Scientist: The target is a DNA-binding protein from Enterobacterales: MITLDIKEFSMLLGIRESEIYHHIRKGIPINGVPFPKPLKQIKTHRFNYEEVMRFIEDLKGKGEL

The starting antibody Fv is: VH: EVQLLESGGGLVRPGGSLRLSCAASEFTFSKYNMVWVRQAPGKGLEWVSAIKPKDGKTYYADSVKSRFTISRDNSKNTLYLQMNSLRAEDTAVYYCARQGSSVELGLDLWGRGTLVTVSS VL: QSVLTQPPSVSAAPGQKVAVSCSGSSSIIRLMWISWYQQLPGTAPKLLIYDNNKRPSGIPDRFSGSKSGTSATLGITGLQTGDEADYYCGTQGIVSAIHVFGGGTRLTVL

Where do they meet?

Colleague: On a largely helical face, where Leu12, Leu13, Met53 and Ile56 lie near the charged Glu8, Lys60 and Glu64. All structures and outcomes here are computed, not measured. Numbering is sequential along each chain; antibody residues are marked heavy or light, and the rest are the target's.

Scientist: Characterise the effect of heavy glutamate 104 to glutamine with light glutamine 92 to lysine.

Colleague: Strongly favourable: predicted binding improves, making this the baseline. Heavy Gln104, in CDR-H3, still rests against Lys60 and adds a hydrogen bond to the Gly61 backbone. Light 92, in CDR-L3, previously had no steady contact and now forms a salt bridge with Glu64. Either mutation could be responsible.

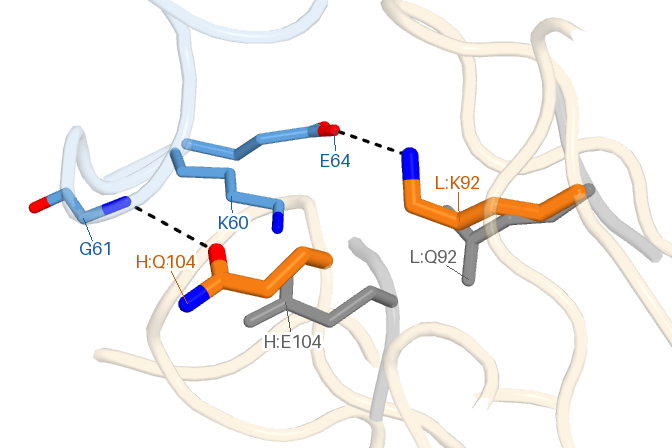
Heavy Glu104 to Gln and light Gln92 to Lys near Lys60, Gly61 and Glu64, with old side chains gray, new ones orange and target residues blue. In every panel, a dashed line is a polar contact in that particular model; the text goes by what most predictions agree on, which may be fewer bonds.

Scientist: Do heavy glutamine 104 to glutamate, light arginine 30 to lysine and light lysine 92 to serine strengthen binding?

Colleague: No, predicted binding weakens sharply. The new Gly61 bond and Glu64 bridge both disappear. In CDR-L1, light Arg30 hydrogen-bonds to Tyr49, whereas lysine only grazes it.

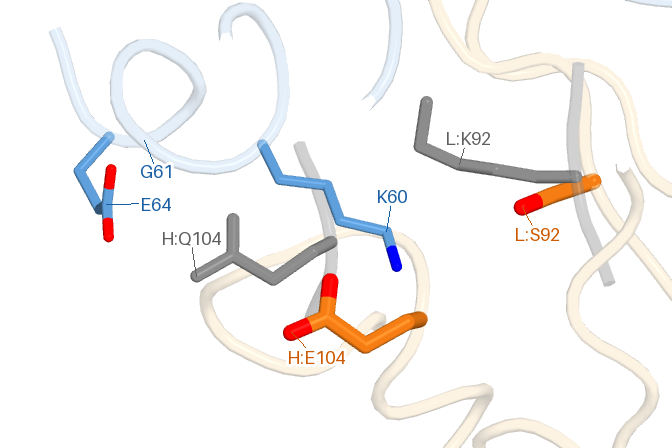
Heavy Gln104 to Glu and light Lys92 to Ser near Lys60, Gly61 and Glu64.

Scientist: What is your verdict on heavy serine 102 to leucine, heavy glutamine 104 to arginine and light arginine 30 to glycine?

Colleague: A major hindrance, as modelled. Heavy Leu102 loses serine's fit against Gly61, and light Gly30 has no side chain to offer Tyr49. Heavy Arg104, like glutamate, touches Lys60 without bonding to Gly61, so the neutral amide may suit this spot best.

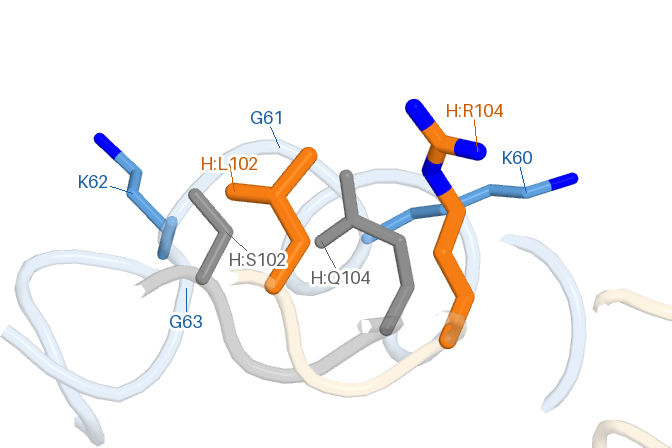
Heavy Ser102 to Leu and Gln104 to Arg beside Lys60 through Gly63.

Scientist: Tell me whether light leucine 31 to tyrosine, aspartate 51 to glycine and glycine 93 to leucine gain or lose affinity.

Colleague: The variant loses much of its predicted affinity. Light Leu31 sits among Leu12, Tyr49, Met53 and Ile56; the larger tyrosine reaches Leu4 but gives up Ile56. Light Gly51 removes CDR-L2's salt bridge to Lys60, a plausible cost. Light Leu93 gains contact with Gly14, apparently too little to compensate.

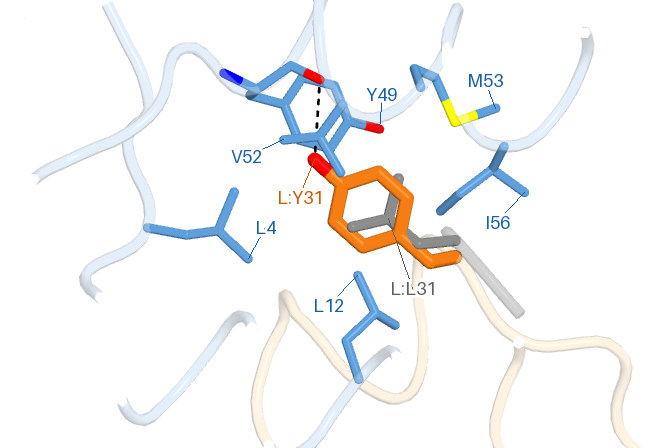
Light Leu31 to Tyr among Leu4, Leu12, Tyr49, Met53 and Ile56.

Scientist: How would you characterise heavy proline 53 to glycine, heavy aspartate 108 to glycine and light tryptophan 33 to phenylalanine?

Colleague: Favourable: predicted binding improves, and this becomes the baseline. Light Phe33 keeps tryptophan's contact with Ile56 but not with Lys60, and neither glycine contacts the target steadily. The pose shifts, bringing heavy Asn33, Gln99 and Leu105 onto the terminal Leu65. That reseating may explain the gain.

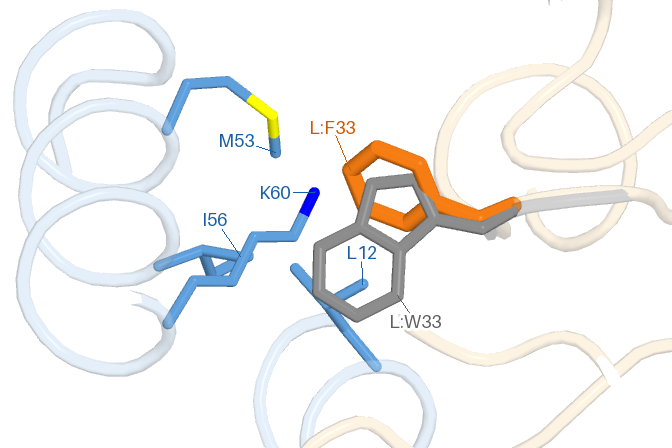
Light Trp33 to Phe near Ile56 and Lys60, with the old binder laid onto the new pose.

Scientist: Do heavy lysine 54 to arginine and light isoleucine 94 to asparagine bring stronger binding?

Colleague: No, computed binding is far weaker. Heavy Arg54, in CDR-H2, gains a salt bridge to Glu64. Light Asn94 keeps the backbone bonds to Leu12 and Leu13 and adds another hydrogen bond, but loses isoleucine's packing against Leu12. Burying a polar amide among Leu13, Ile56 and Leu65 probably costs more than those bonds repay.

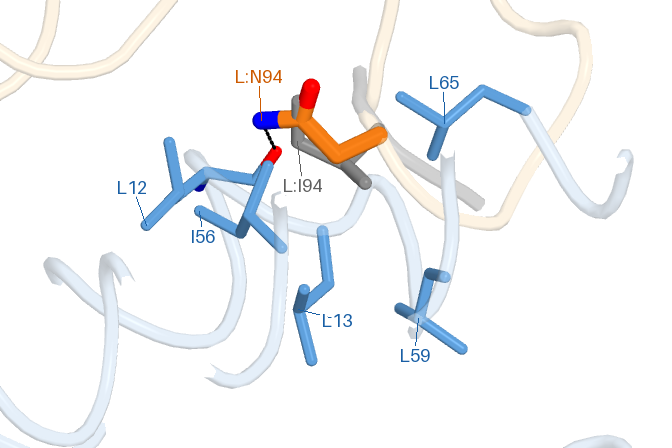
Light Ile94 to Asn among Leu12, Leu13, Ile56 and Leu65.

Scientist: Are light isoleucine 28 to lysine and arginine 30 to lysine a help, a hindrance or neither?

Colleague: A large predicted hindrance. Light Lys28 still lies against Met11, but brings charge to a greasy contact. Light Arg30 pairs with Glu8 in this baseline; lysine loses that and only brushes Tyr49. Either could matter.

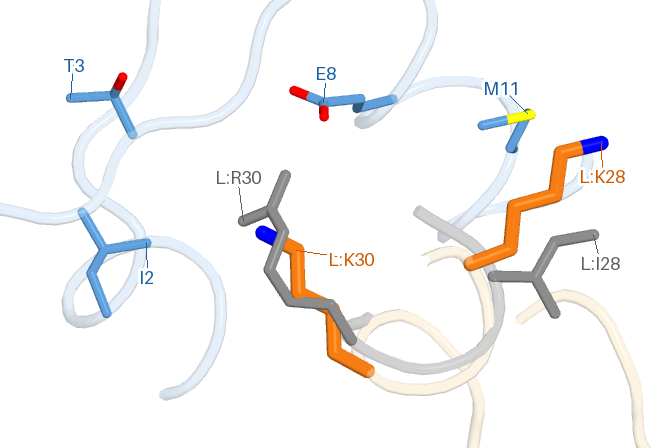
Light Ile28 to Lys and Arg30 to Lys near Glu8 and Met11.

Scientist: Does affinity rise or fall with heavy tyrosine 32 to glutamine and glutamine 99 to arginine?

Colleague: Neither; predicted affinity is about unchanged, so the baseline stays. Heavy 32 goes from no steady contact to skimming Glu64. Heavy Arg99 retains the bond to Leu65's backbone, packs against that residue and pairs with Glu64. Why these additions bring no gain is unclear.

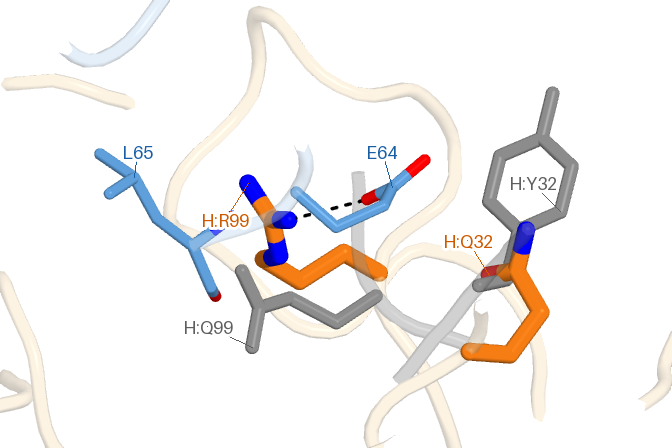
Heavy Gln99 to Arg and Tyr32 to Gln near Glu64 and Leu65.

Scientist: Characterise light arginine 30 to glutamine with glycine 93 to glutamine.

Colleague: Favourable: modelled binding improves, and both mutations join the baseline. Light Gln30 trades the Glu8 bridge for packing against Tyr49, which lysine and glycine hardly touch. Light 93, formerly just grazing the target, now hydrogen-bonds to Met11's backbone and rests on Gly14. These gains seem to outweigh the hydrogen bonds lost at light Ile94 and Ser96.

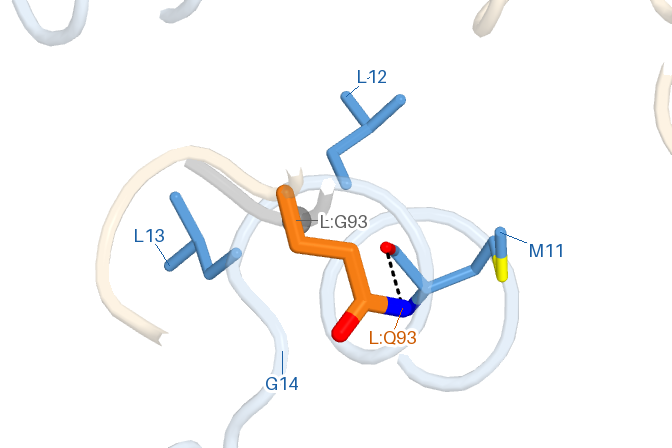
Light Gly93 to Gln beside Met11 through Gly14.

Scientist: Is binding stronger with heavy serine 102 to glycine, light leucine 31 to lysine and light serine 96 to aspartate?

Colleague: No, it is predicted to be much weaker. Light Lys31 reaches Glu8 and the Thr3 backbone but abandons Leu12, Val52 and Met53, and that lost hydrophobic packing is the likeliest cause. Heavy 102 loses only faint contacts, and light Asp96 keeps serine's hold on Leu13 and Gly14.

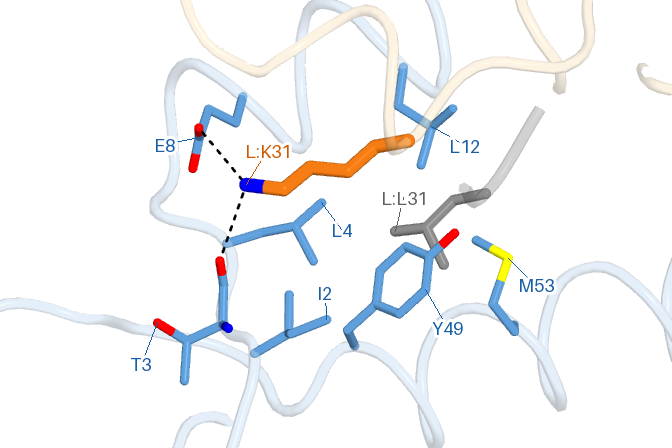
Light Leu31 to Lys near Thr3, Glu8, Leu12 and Met53.

Scientist: Your verdict on heavy leucine 105 to valine with light glutamine 93 to arginine?

Colleague: Neither help nor hindrance in the predictions, so neither mutation is kept. The shorter heavy Val105 holds Leu65 but loses Lys60. Light Arg93 preserves the Met11 backbone bond and adds packing there, suggesting that either long hydrogen-bond donor can serve.

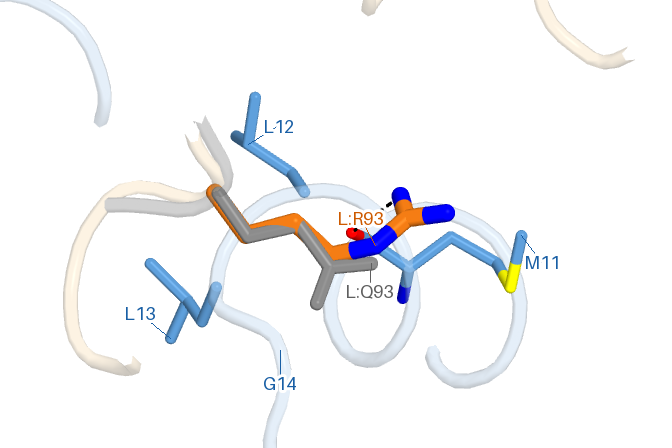
Light Gln93 to Arg beside Met11 and Gly14.

Scientist: Tell me whether light leucine 31 to arginine with lysine 54 to arginine gains or loses affinity.

Colleague: It loses predicted affinity heavily. Light Arg31 bonds to Thr3's backbone, leaves Leu12, Val52 and Met53, and approaches the like-charged Arg46. Light 54 moves its own charge away from Lys60, which should be harmless, so light 31 is again the suspect.

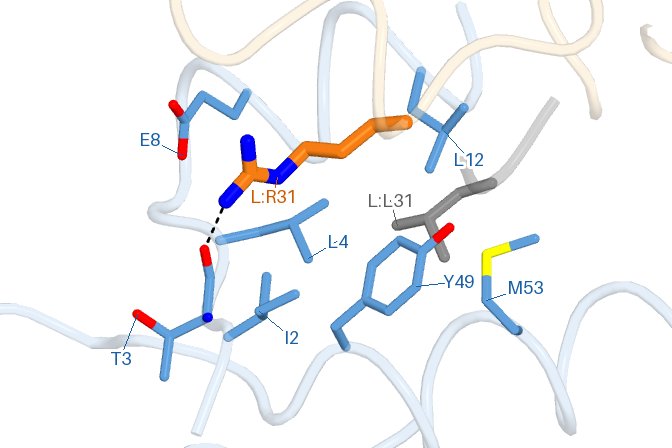
Light Leu31 to Arg near Thr3, Leu12, Tyr49 and Met53.

Scientist: What is the effect of heavy valine 103 to aspartate with light valine 95 to leucine?

Colleague: Neutral: computed binding is essentially unaltered, and the baseline stands. Heavy 103 only skims Lys60 either way. Light Leu95 keeps valine's contacts with Leu13, Ile15 and Ile30 and extends to Leu59, so this hollow seems to accept either aliphatic side chain.

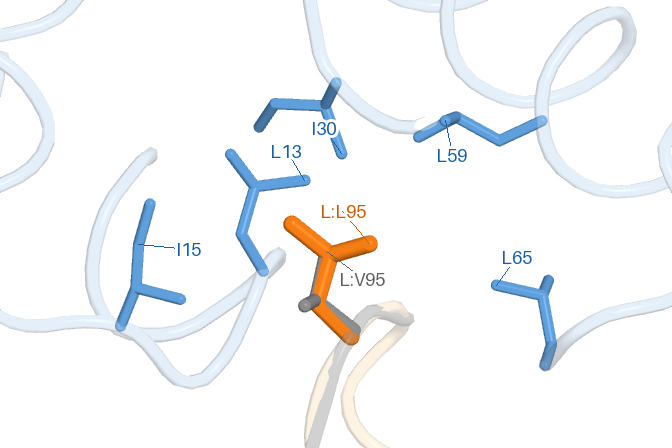
Light Val95 to Leu among Leu13, Ile15, Ile30 and Leu59.

Scientist: Do heavy asparagine 33 to serine and light leucine 31 to threonine strengthen binding?

Colleague: No, predicted binding weakens. Heavy Ser33 bonds to Glu64 instead of Leu65, while heavy Lys54 loses its bridge to Glu64. Light Thr31 keeps Leu4, Leu12 and Tyr49 but falls short of Val52 and Met53, probably underfilling the pocket.

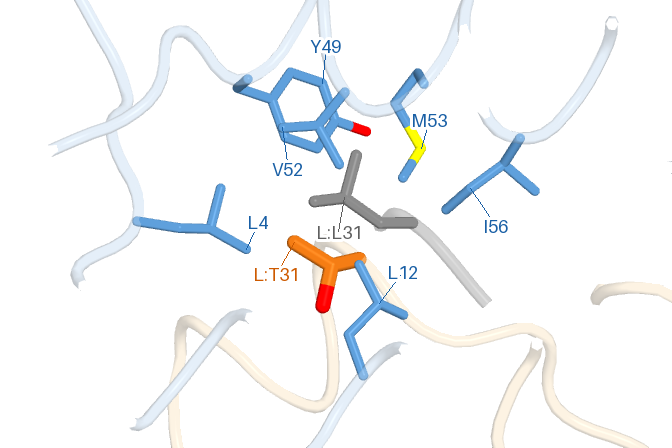
Light Leu31 to Thr among Leu4, Leu12, Tyr49, Val52 and Met53.

Scientist: Help, hindrance or neither: light serine 26 to threonine with phenylalanine 33 to arginine?

Colleague: A hindrance, by prediction. Light 26 switches its hydrogen bond from Tyr49 to Glu8. In this baseline, light Phe33 covers Ile56, Glu57 and Lys60. Arginine pairs with Glu57 but gives up that packing and puts positive charge beside Lys60, likely a poor trade.

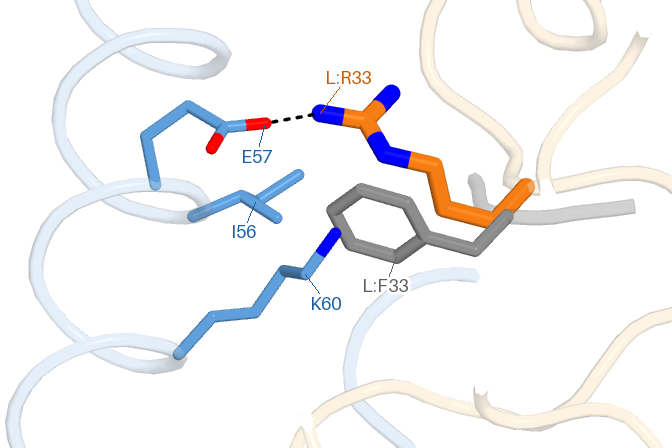
Light Phe33 to Arg near Ile56, Glu57 and Lys60.

Scientist: Is affinity gained or lost with heavy lysine 52 to tyrosine, heavy serine 102 to aspartate and light phenylalanine 33 to leucine?

Colleague: Neither; predicted affinity is much the same, and the baseline stays. Heavy 52 stays at the fringe by Glu64, and heavy 102 loses only slight contacts. Light Leu33 keeps just Lys60. That it seems tolerated suggests arginine's charge matters more than the missing ring.

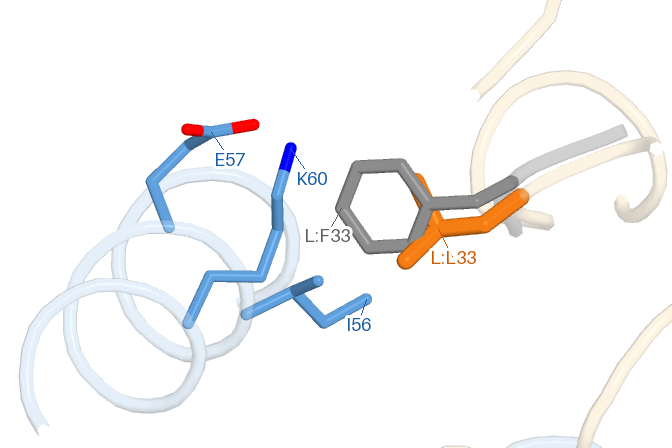
Light Phe33 to Leu near Ile56, Glu57 and Lys60.

Scientist: Which design is best overall?

Colleague: The one carrying heavy Gly53, Gln104 and Gly108 with light Gln30, Phe33, Lys92 and Gln93. It has a confidently modelled interface and is predicted to bind far better than the start.

Its sequence is: VH: EVQLLESGGGLVRPGGSLRLSCAASEFTFSKYNMVWVRQAPGKGLEWVSAIKGKDGKTYYADSVKSRFTISRDNSKNTLYLQMNSLRAEDTAVYYCARQGSSVQLGLGLWGRGTLVTVSS VL: QSVLTQPPSVSAAPGQKVAVSCSGSSSIIQLMFISWYQQLPGTAPKLLIYDNNKRPSGIPDRFSGSKSGTSATLGITGLQTGDEADYYCGTKQIVSAIHVFGGGTRLTVL

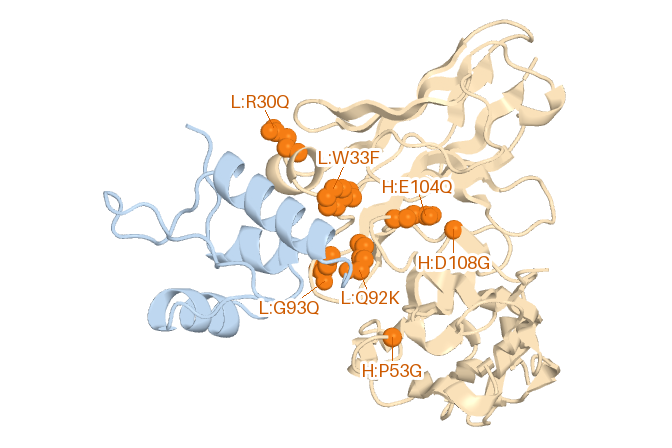
The final complex, target pale blue and binder pale orange, with side chains that differ from the start as orange spheres.

Scientist: So what does this target want?

Colleague: The predictions favour a hydrophobic core supplied by the light chain: leucine at light 31 against Leu12, Tyr49, Val52 and Met53, isoleucine at light 94, and valine or leucine at light 95, with CDR-L3's backbone bonded to Leu12 and Leu13. Light 33 suits a nonpolar residue such as phenylalanine.

Around that core, they favour glutamine at light 30 against Tyr49, glutamine or arginine at light 93 for Met11's backbone, and light Asp51 opposite Lys60. Heavy Gln104 and light Lys92 do well together, and the latter ends up joining heavy Asn33 and Gln99 in bonding to Leu65's backbone.

Avoid charged, smaller or bulkier replacements at light 31, asparagine at light 94, arginine at light 33, and lysine or glycine at light 30. Each appears only alongside other mutations, so these are inferences, but a new salt bridge repeatedly fails to make up for lost hydrophobic packing in the predictions.